# Shaping a minibinder for Immunity protein 8

The target is Immunity protein 8 from Neisseriaceae, or possibly one domain of it. The site spans an exposed strand near its N-terminus, a neighbouring sheet surface and several loops bearing acidic and aromatic side chains.

Target sequence: MAKAIEIISPNEIYSDLIFKDPVPPHTIEYKMINLELKAINLYDCAFEDFVPEIKDNFCVGIDLDIGTDDSDAADIFSVRICSPKWILHNCFQNQRVKWGAGMMIMNEFNHSVIKSEIEKILKECSKETWEKSLTYLLRFFSWEFEDYQC

Starting binder, 74 residues: VRLVLVRFRFTEEQRRQERVRFYFVLEGRPFRAELIGAKEDVSVPLDLDNPVVEEEQLVGDRLVPIRIRPIHGP

A model of the two together, with the target as the first chain:
């Protein structure tokens, strides 16, 4: 019999840390986690179906489900994919300087190039722990919990 | 198969939002659910042995995309 659980949109984010027993004090094994892209999501269509109206003039936000290869768990990370022409026409109307944080800049939209670049970044960001890997991921992506204060 | 029926209720503020995220814990494991366009309560069966859900449900006259999965969290 299935249990029923009622969830009313809580404002709180899960804050408990999972503590694990330390490794025995004899040997430190270096184990790297393997970051894995579980999905690429758009707000209102499948990533594979998205085609910019103009192939070299676009800016689209994407959400990435990123986790590890040994678990179904994944957090949402976000990036904008922008073309230089879009940036030129849209980012300097009210400012002289645009910082490029949170942008993947490419001249022509291409699904496989985007996936390949993200997977390359994930390999480079894969470190000993999720927490360490996260600090590297934040150089490229916004994290769904980046404003969490605990 | 270990089914749990998860019922999502929306606050007045959330009913004005197109995309709503819920964060919850089941058996010590944190989850995120994301529902798009829901204006009414939604119930989703969740198999705790295979807890990734990607589906659409008809809620009223709208198809509501629903995505649930475990998260690492803060």
């Amino acid at each position: 019999m299935a249990k029923a659980i009622e969830i009313i949109s809580p404002n709180e984010i899960y804050s408990d840390l999972i503590f694990k027993d330390p490794v025995p004090p004899h040997t430190i094994e270096y184990k790297m986690i393997n970051l894995e892209l579980k999905a690429i999501n758009l707000y209102d269509c499948a990533f594979e179906d998205f085609v910019p109206e103009i192939k070299d003039n676009f800016c689209v936000g994407i959400d990435l489900d990123i986790g590890t290869d040994d678990s179904d768990a994944a957090d949402i990370f976000s990036v904008r994919i922008c073309s230089p022409k879009w940036i030129l026409h849209n980012c300097f109307q009210n400012q002289r300087v645009k910082w490029g944080a949170g942008m993947m800049i490419m001249n022509e939209f291409n699904h496989s190039v985007i996936k390949s670049e993200i997977e390359k970044i994930l390999k480079e960001c894969s470190k000993e722990t999720w927490e360490k890997s996260l600090t590297y991921l934040l150089r490229f992506f916004s994290w769904e919990f980046e404003d969490y204060q605990c | 198969v270990r089914l749990v029926l998860v019922r999502f209720r929306f606050t007045e503020e959330q009913r004005r939002q197109e995309r709503v995220r819920f964060y919850f814990v089941l058996e010590g494991r944190p989850f995120r659910a994301e529902l798009i366009g829901a204006k009414e309560d939604v119930s989703v069966p969740l198999d705790l042995d295979n807890p990734v859900v990607e589906e659409e449900q008809l809620v009223g006259d709208r198809l509501v995309p629903i995505r649930i999965r475990p998260i690492h969290g803060p």

All structures and binding effects here are computed, and none is measured. Each step mutates the working design, the best binder so far, and is compared with it.

## The rim and the aromatic patch

Carrying Pro51His/Val52Met, the binder is probably no different in strength from the working design. Both positions lie in a loop beside the target's Asp72. Histidine only grazes it, as proline did, and methionine loosens valine's contact, apparently at little cost. Neither is kept.

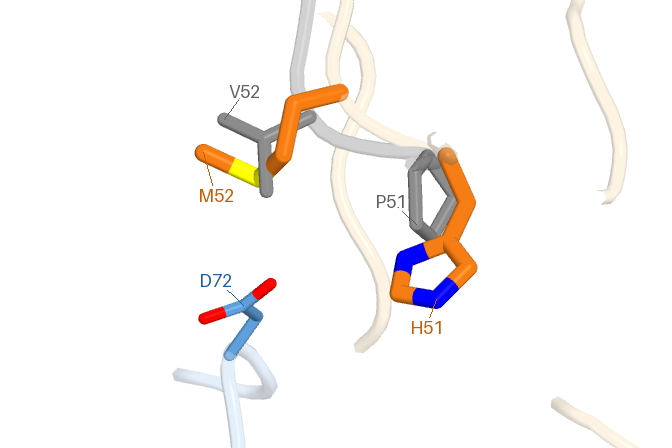
Pro51His/Val52Met beside the target's Asp72, with old side chains gray, new ones orange and target residues blue. Throughout, dashed lines are the polar contacts of just the one model drawn; the text follows the consensus of the predictions, so the two can differ.

Tyr23Trp is predicted to weaken affinity, so tyrosine stays. From the binder's second strand, it hydrogen-bonds to the target's Glu144 and rests against Phe145. Tryptophan keeps the Phe145 contact and reaches the target's Asn11 and Ile13, but loses the hydrogen bond. The extra surface seems a poor trade for a well-placed hydroxyl.

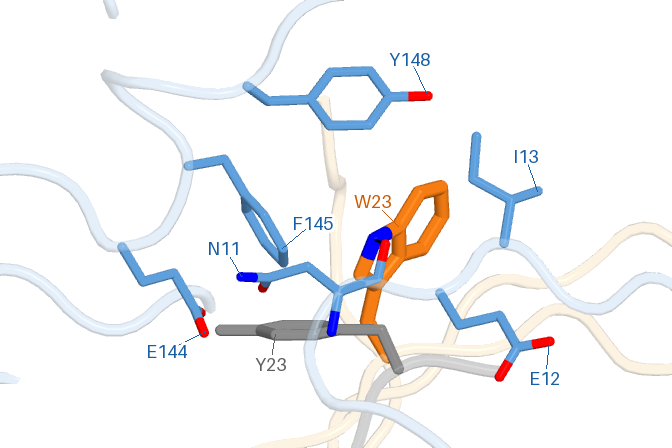
Tyr23Trp with the target's Asn11, Ile13, Glu144 and Phe145.

## The tail and the strands

His72Arg outperforms the working design in the prediction and is carried forward. In the binder's C-terminal loop, arginine keeps histidine's backbone hydrogen bond to the target's Asp75 and its contact with Trp130, while leaving Ala73. Elsewhere, binder Arg29 gains a salt bridge to target Asp72. Positive charge may suit this acidic neighbourhood, though Arg72 forms no salt bridge itself.

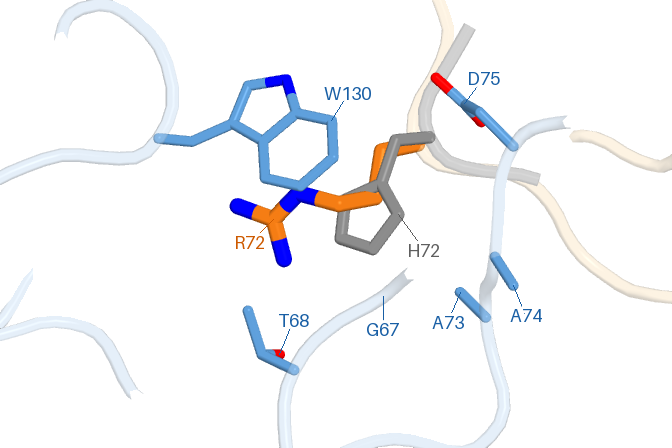
His72Arg with the target's Ala73, Asp75 and Trp130.

With Leu3Gln/Arg21Asn, the binder is probably weaker, and both are dropped. Gln3 preserves the first strand's backbone pairing with the target's Lys3. On the second strand, Asn21 gives up arginine's salt bridge to target Asp63 and merely brushes Pro10. That lost charge pair is the likelier cause, though the mutations are not tested separately.

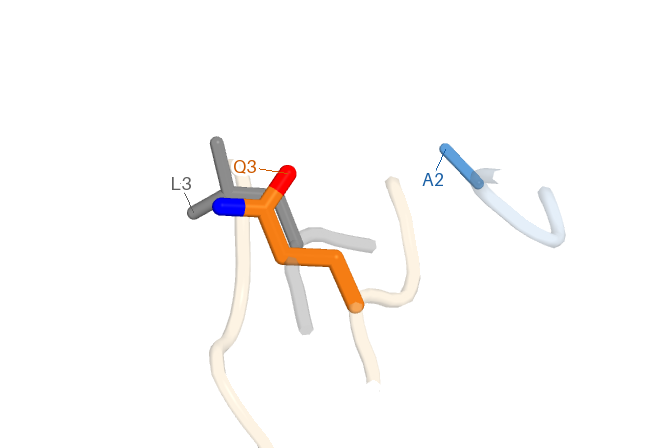
Leu3Gln near the target's Ala2.

Gln57Arg/Arg72His is expected to lower affinity and is set aside. Position 57, on the fifth strand, has no lasting target contact as either residue. His72 still touches the target's Asp75 and Trp130, so its contacts explain little, but the result agrees with the earlier preference for arginine.

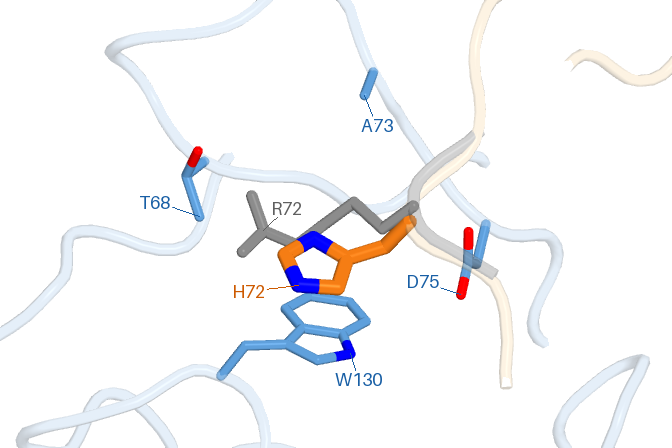
Arg72His with the target's Asp75 and Trp130.

## The acidic face and its neighbours

Glu18Lys/Arg32Met falls far below the working design in predicted binding and is discarded. In a binder loop, Lys18 exchanges glutamate's hydrogen bond to the target's Tyr43 for a salt bridge to Asp44. On the third strand, Met32 still touches target Ile76 but loses arginine's salt bridge to Glu144 and hydrogen bond to the Ala74 backbone. Those losses plausibly outweigh the new charge pair.

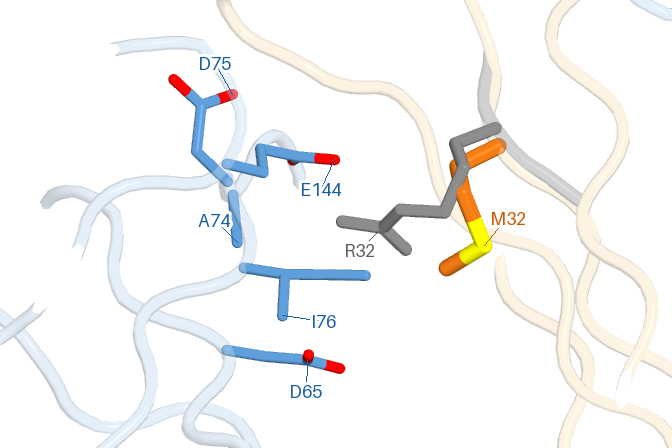
Arg32Met with the target's Ala74, Ile76 and Glu144.

Carrying Ile71Val, the binder is probably about as strong as before. Both side chains reach the target's Phe145 from the C-terminal loop, so isoleucine's extra carbon appears dispensable. With nothing gained, Ile71 stays.

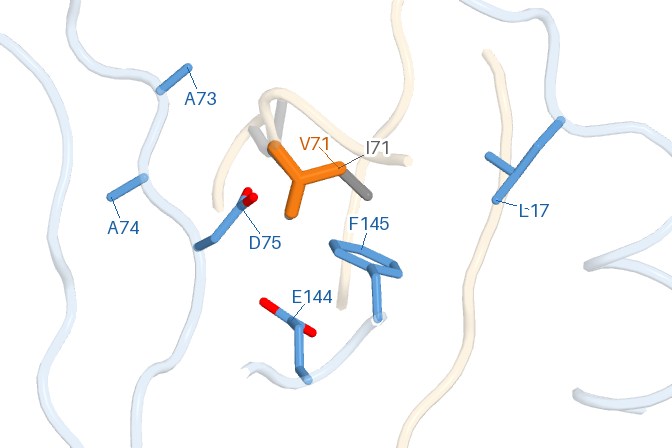
Ile71Val with the target's Phe145 and nearby Ala73, Ala74 and Asp75.

Arg69Thr/Arg72Met is predicted to reduce affinity, and both arginines stay. From the sixth strand, Arg69 lies against the target's Lys38 and Ala74, pairs with Asp65 and hydrogen-bonds to the Asp72 backbone. The short threonine keeps only glancing contacts. Met72 retains the contacts with target Asp75 and Trp130 and adds Ala73, but carries no charge. Either mutation could contribute.

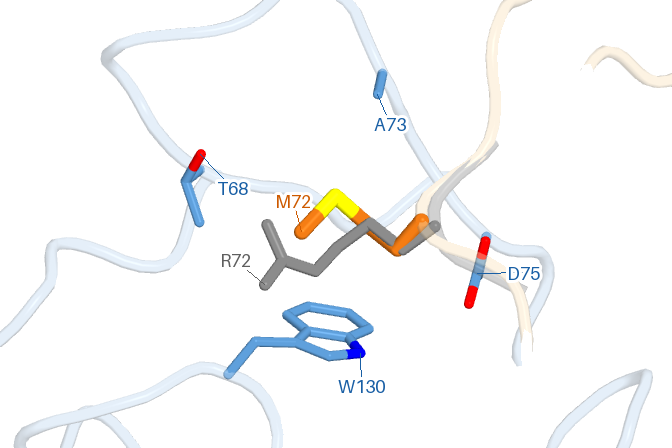
Arg72Met with the target's Ala73, Asp75 and Trp130, the old binder overlaid on the new pose.

Arg9Lys/Val25Thr roughly matches the working design in the model and is not adopted. On the first strand, Lys9 loses arginine's salt bridge to the target's Glu6. On the second, Thr25 loses valine's faint touch on target Leu17. Neither contact seems essential.

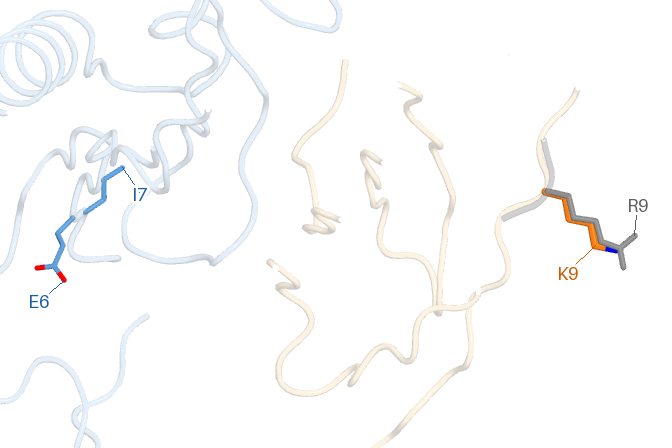
Arg9Lys beside the target's Glu6 and Ile7.

With Glu27Asp/Pro65Arg, the binder is probably stronger, and this becomes the working design. Loop position 27 stays clear of the target either way. Pro65, on the sixth strand, also makes no steady contact, whereas arginine reaches the target's Asp44 and Cys45. A long, positive side chain beside this acidic loop is the likelier source of the gain, although the pair is not separated.

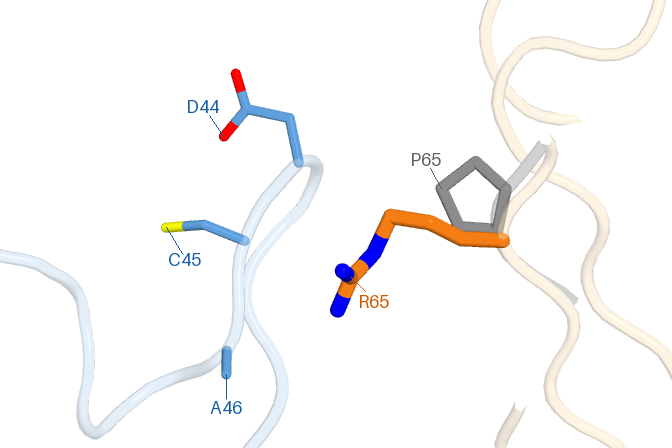
Pro65Arg with the target's Asp44, Cys45 and Ala46.

Ile71Val, tried on this new background, is expected to leave affinity about where it is. Valine again holds the contact with the target's Phe145, suggesting that either branched hydrophobic residue serves. Isoleucine remains.

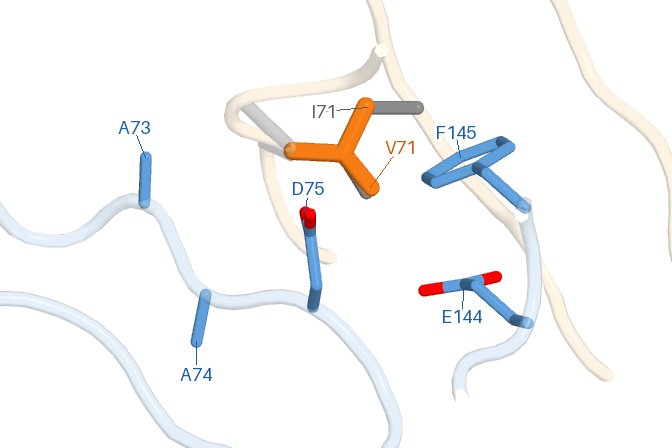
Ile71Val with the target's Glu144 and Phe145.

Arg7Phe/Pro70Lys underperforms the working design in the prediction and is dropped. Phe7 preserves the first strand's backbone bonds to the target's Ile5 and Ile7 and its contact with Glu6. Lys70, on the sixth strand, keeps proline's contacts and gains a salt bridge to target Asp72, while binder Arg29 loses its own. The cost may lie in removing proline's rigidity or the positive charge near Glu6, but the contacts cannot settle it.

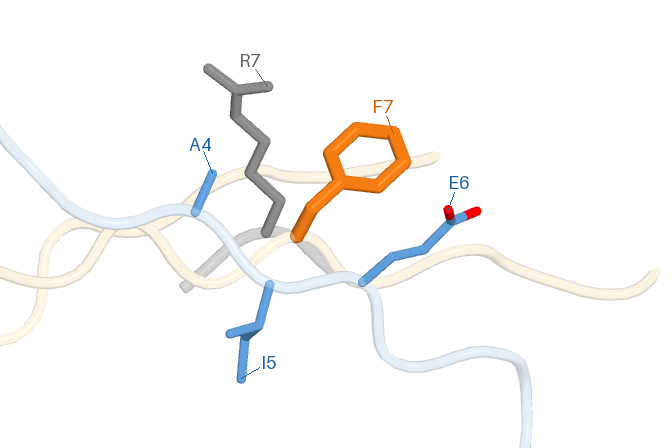
Arg7Phe with the target's Ala4, Ile5 and Glu6.

Carrying Glu18Arg/Ile36Thr, the binder is probably stronger, and both mutations are carried forward. Arg18 stays against the target's Tyr43 and adds a salt bridge to Asp44, replacing a negative charge with a complementary one. On the third strand, Ile36 only skims target Tyr43, while the smaller, polar threonine settles against Asp44. Binder Arg67 also gains a salt bridge to target Asp65. Both mutations suit the acidic loop, and neither can take sole credit.

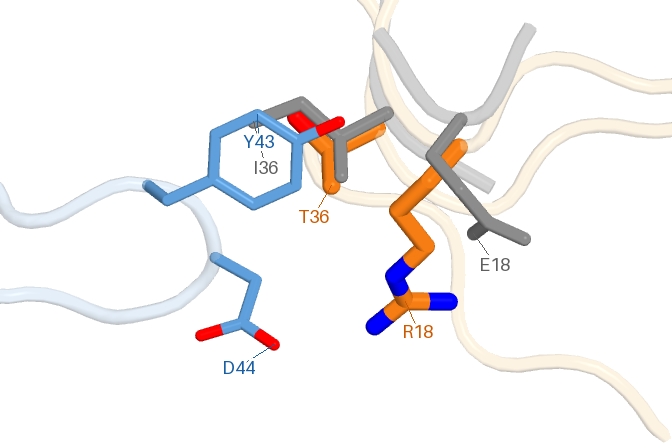
Glu18Arg/Ile36Thr with the target's Tyr43 and Asp44.

## Around Glu144 and Asp65

Tyr23Arg is predicted to weaken affinity sharply and is discarded. Arginine still touches the target's Phe145 and turns the hydrogen bond with Glu144 into a salt bridge. However, binder Arg32 loses its bond to the target's Ala74 backbone, and binder Arg18 and Arg29 lose their salt bridges. Taken with the tryptophan result, this suggests that tyrosine's particular shape and hydroxyl matter.

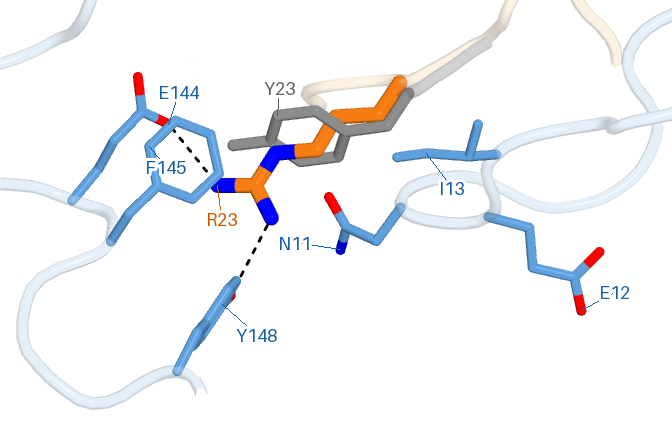
Tyr23Arg with the target's Glu144, Phe145 and Tyr148.

Arg32Ala/Arg65Gln ranks far below the working design in modelled binding, so both arginines remain. Ala32 loses hold of the target's Ala74, Ile76 and Glu144, and Gln65 loses arginine's hydrogen bond to target Asn41 and contact with Cys45. Binder Arg19 and Arg21 also release target Asp63, so the disruption appears to spread beyond the mutated sites.

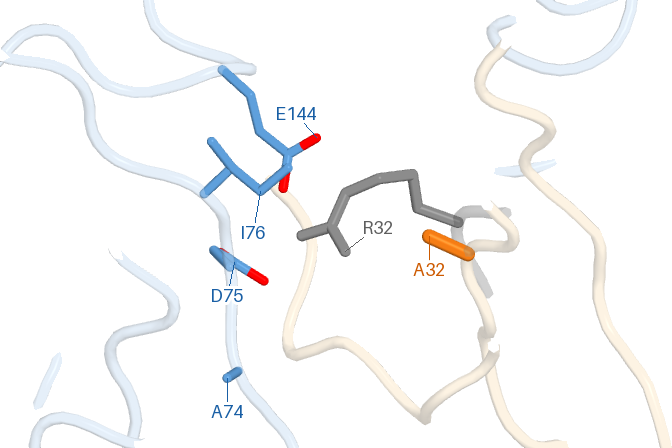
Arg32Ala with the target's Ala74, Ile76 and Glu144.

With Glu54Arg/Arg69Lys, the binder is probably much weaker, and neither is kept. On the fifth strand, Arg54 removes a negative charge near the target's Asp65 and hydrogen-bonds to Asn41, but binder Arg65 loses its bond to that residue. Lys69 keeps the salt bridge to target Asp65 while losing Lys38, Ala74 and the Asp72 backbone. As with threonine, arginine's wider network may be what is missed, though competition for Asn41 could contribute.

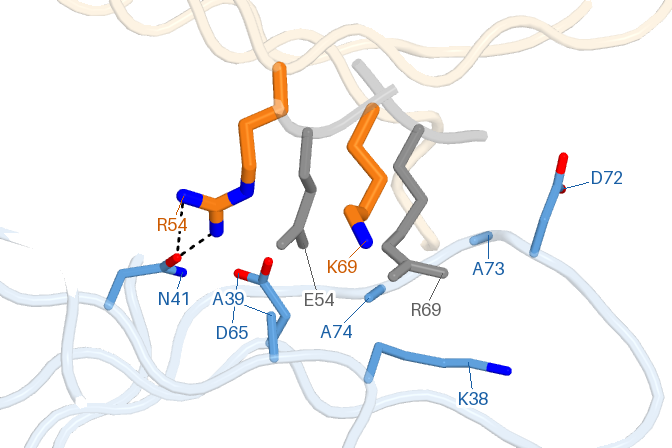
Glu54Arg/Arg69Lys with the target's Lys38, Asn41, Asp65, Asp72 and Ala74.

Arg32Lys is expected to cause a large loss of affinity, so arginine stays. Lysine retains the contact with the target's Ile76 and the salt bridge to Glu144, yet loses the hydrogen bond to the Ala74 backbone. Methionine and alanine lack that bond too. This single mutation suggests that charge is not enough, and that arginine's branched guanidinium group is needed to engage both partners.

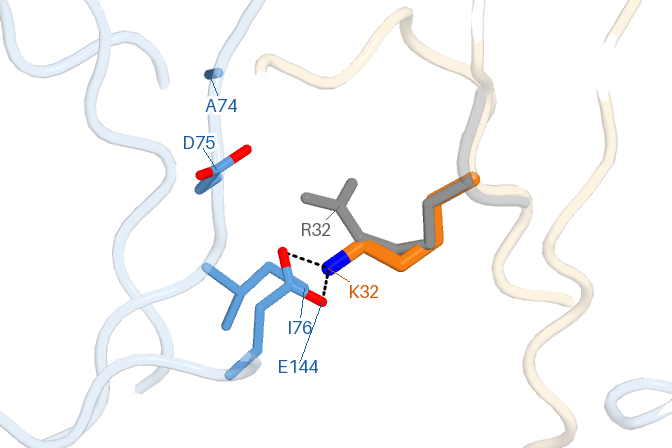
Arg32Lys with the target's Ala74, Ile76 and Glu144.

## What this target wants

The best design carries Glu18Arg/Glu27Asp/Ile36Thr/Pro65Arg/His72Arg. It is predicted to bind far better than the start, with a confidently modelled interface.

Final sequence: VRLVLVRFRFTEEQRRQRRVRFYFVLDGRPFRAELTGAKEDVSVPLDLDNPVVEEEQLVGDRLVRIRIRPIRGP

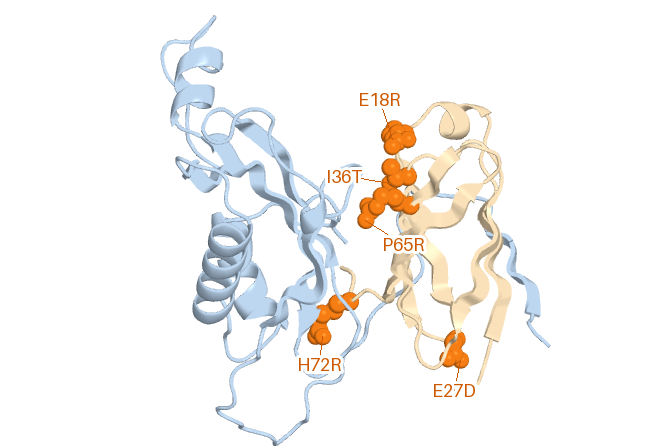
The final complex, with the target pale blue, the binder pale orange and side chains that differ from the start as orange spheres.

The predictions favor a binder that pairs its first strand with the target's N-terminal strand and presents arginines to the acidic surface. The clearest preferences are binder Arg32, linking target Glu144 to the Ala74 backbone, Tyr23 against target Glu144 and Phe145, and Arg72 beside target Asp75 and Trp130.

Paired mutations give less direct support to binder Arg69 near target Asp65, Arg21 at target Asp63, and Arg18, Thr36 and Arg65 around the target's Asp44 loop. Binder position 71 accepts isoleucine or valine, and positions 9, 25, 51 and 52 tolerate the changes tried.

The predictions argue against replacing Tyr23 with tryptophan or arginine, shortening the interface arginines, or assuming lysine can stand in for them. Positive charge appears to help only where the side chain also fits and preserves the surrounding hydrogen bonds.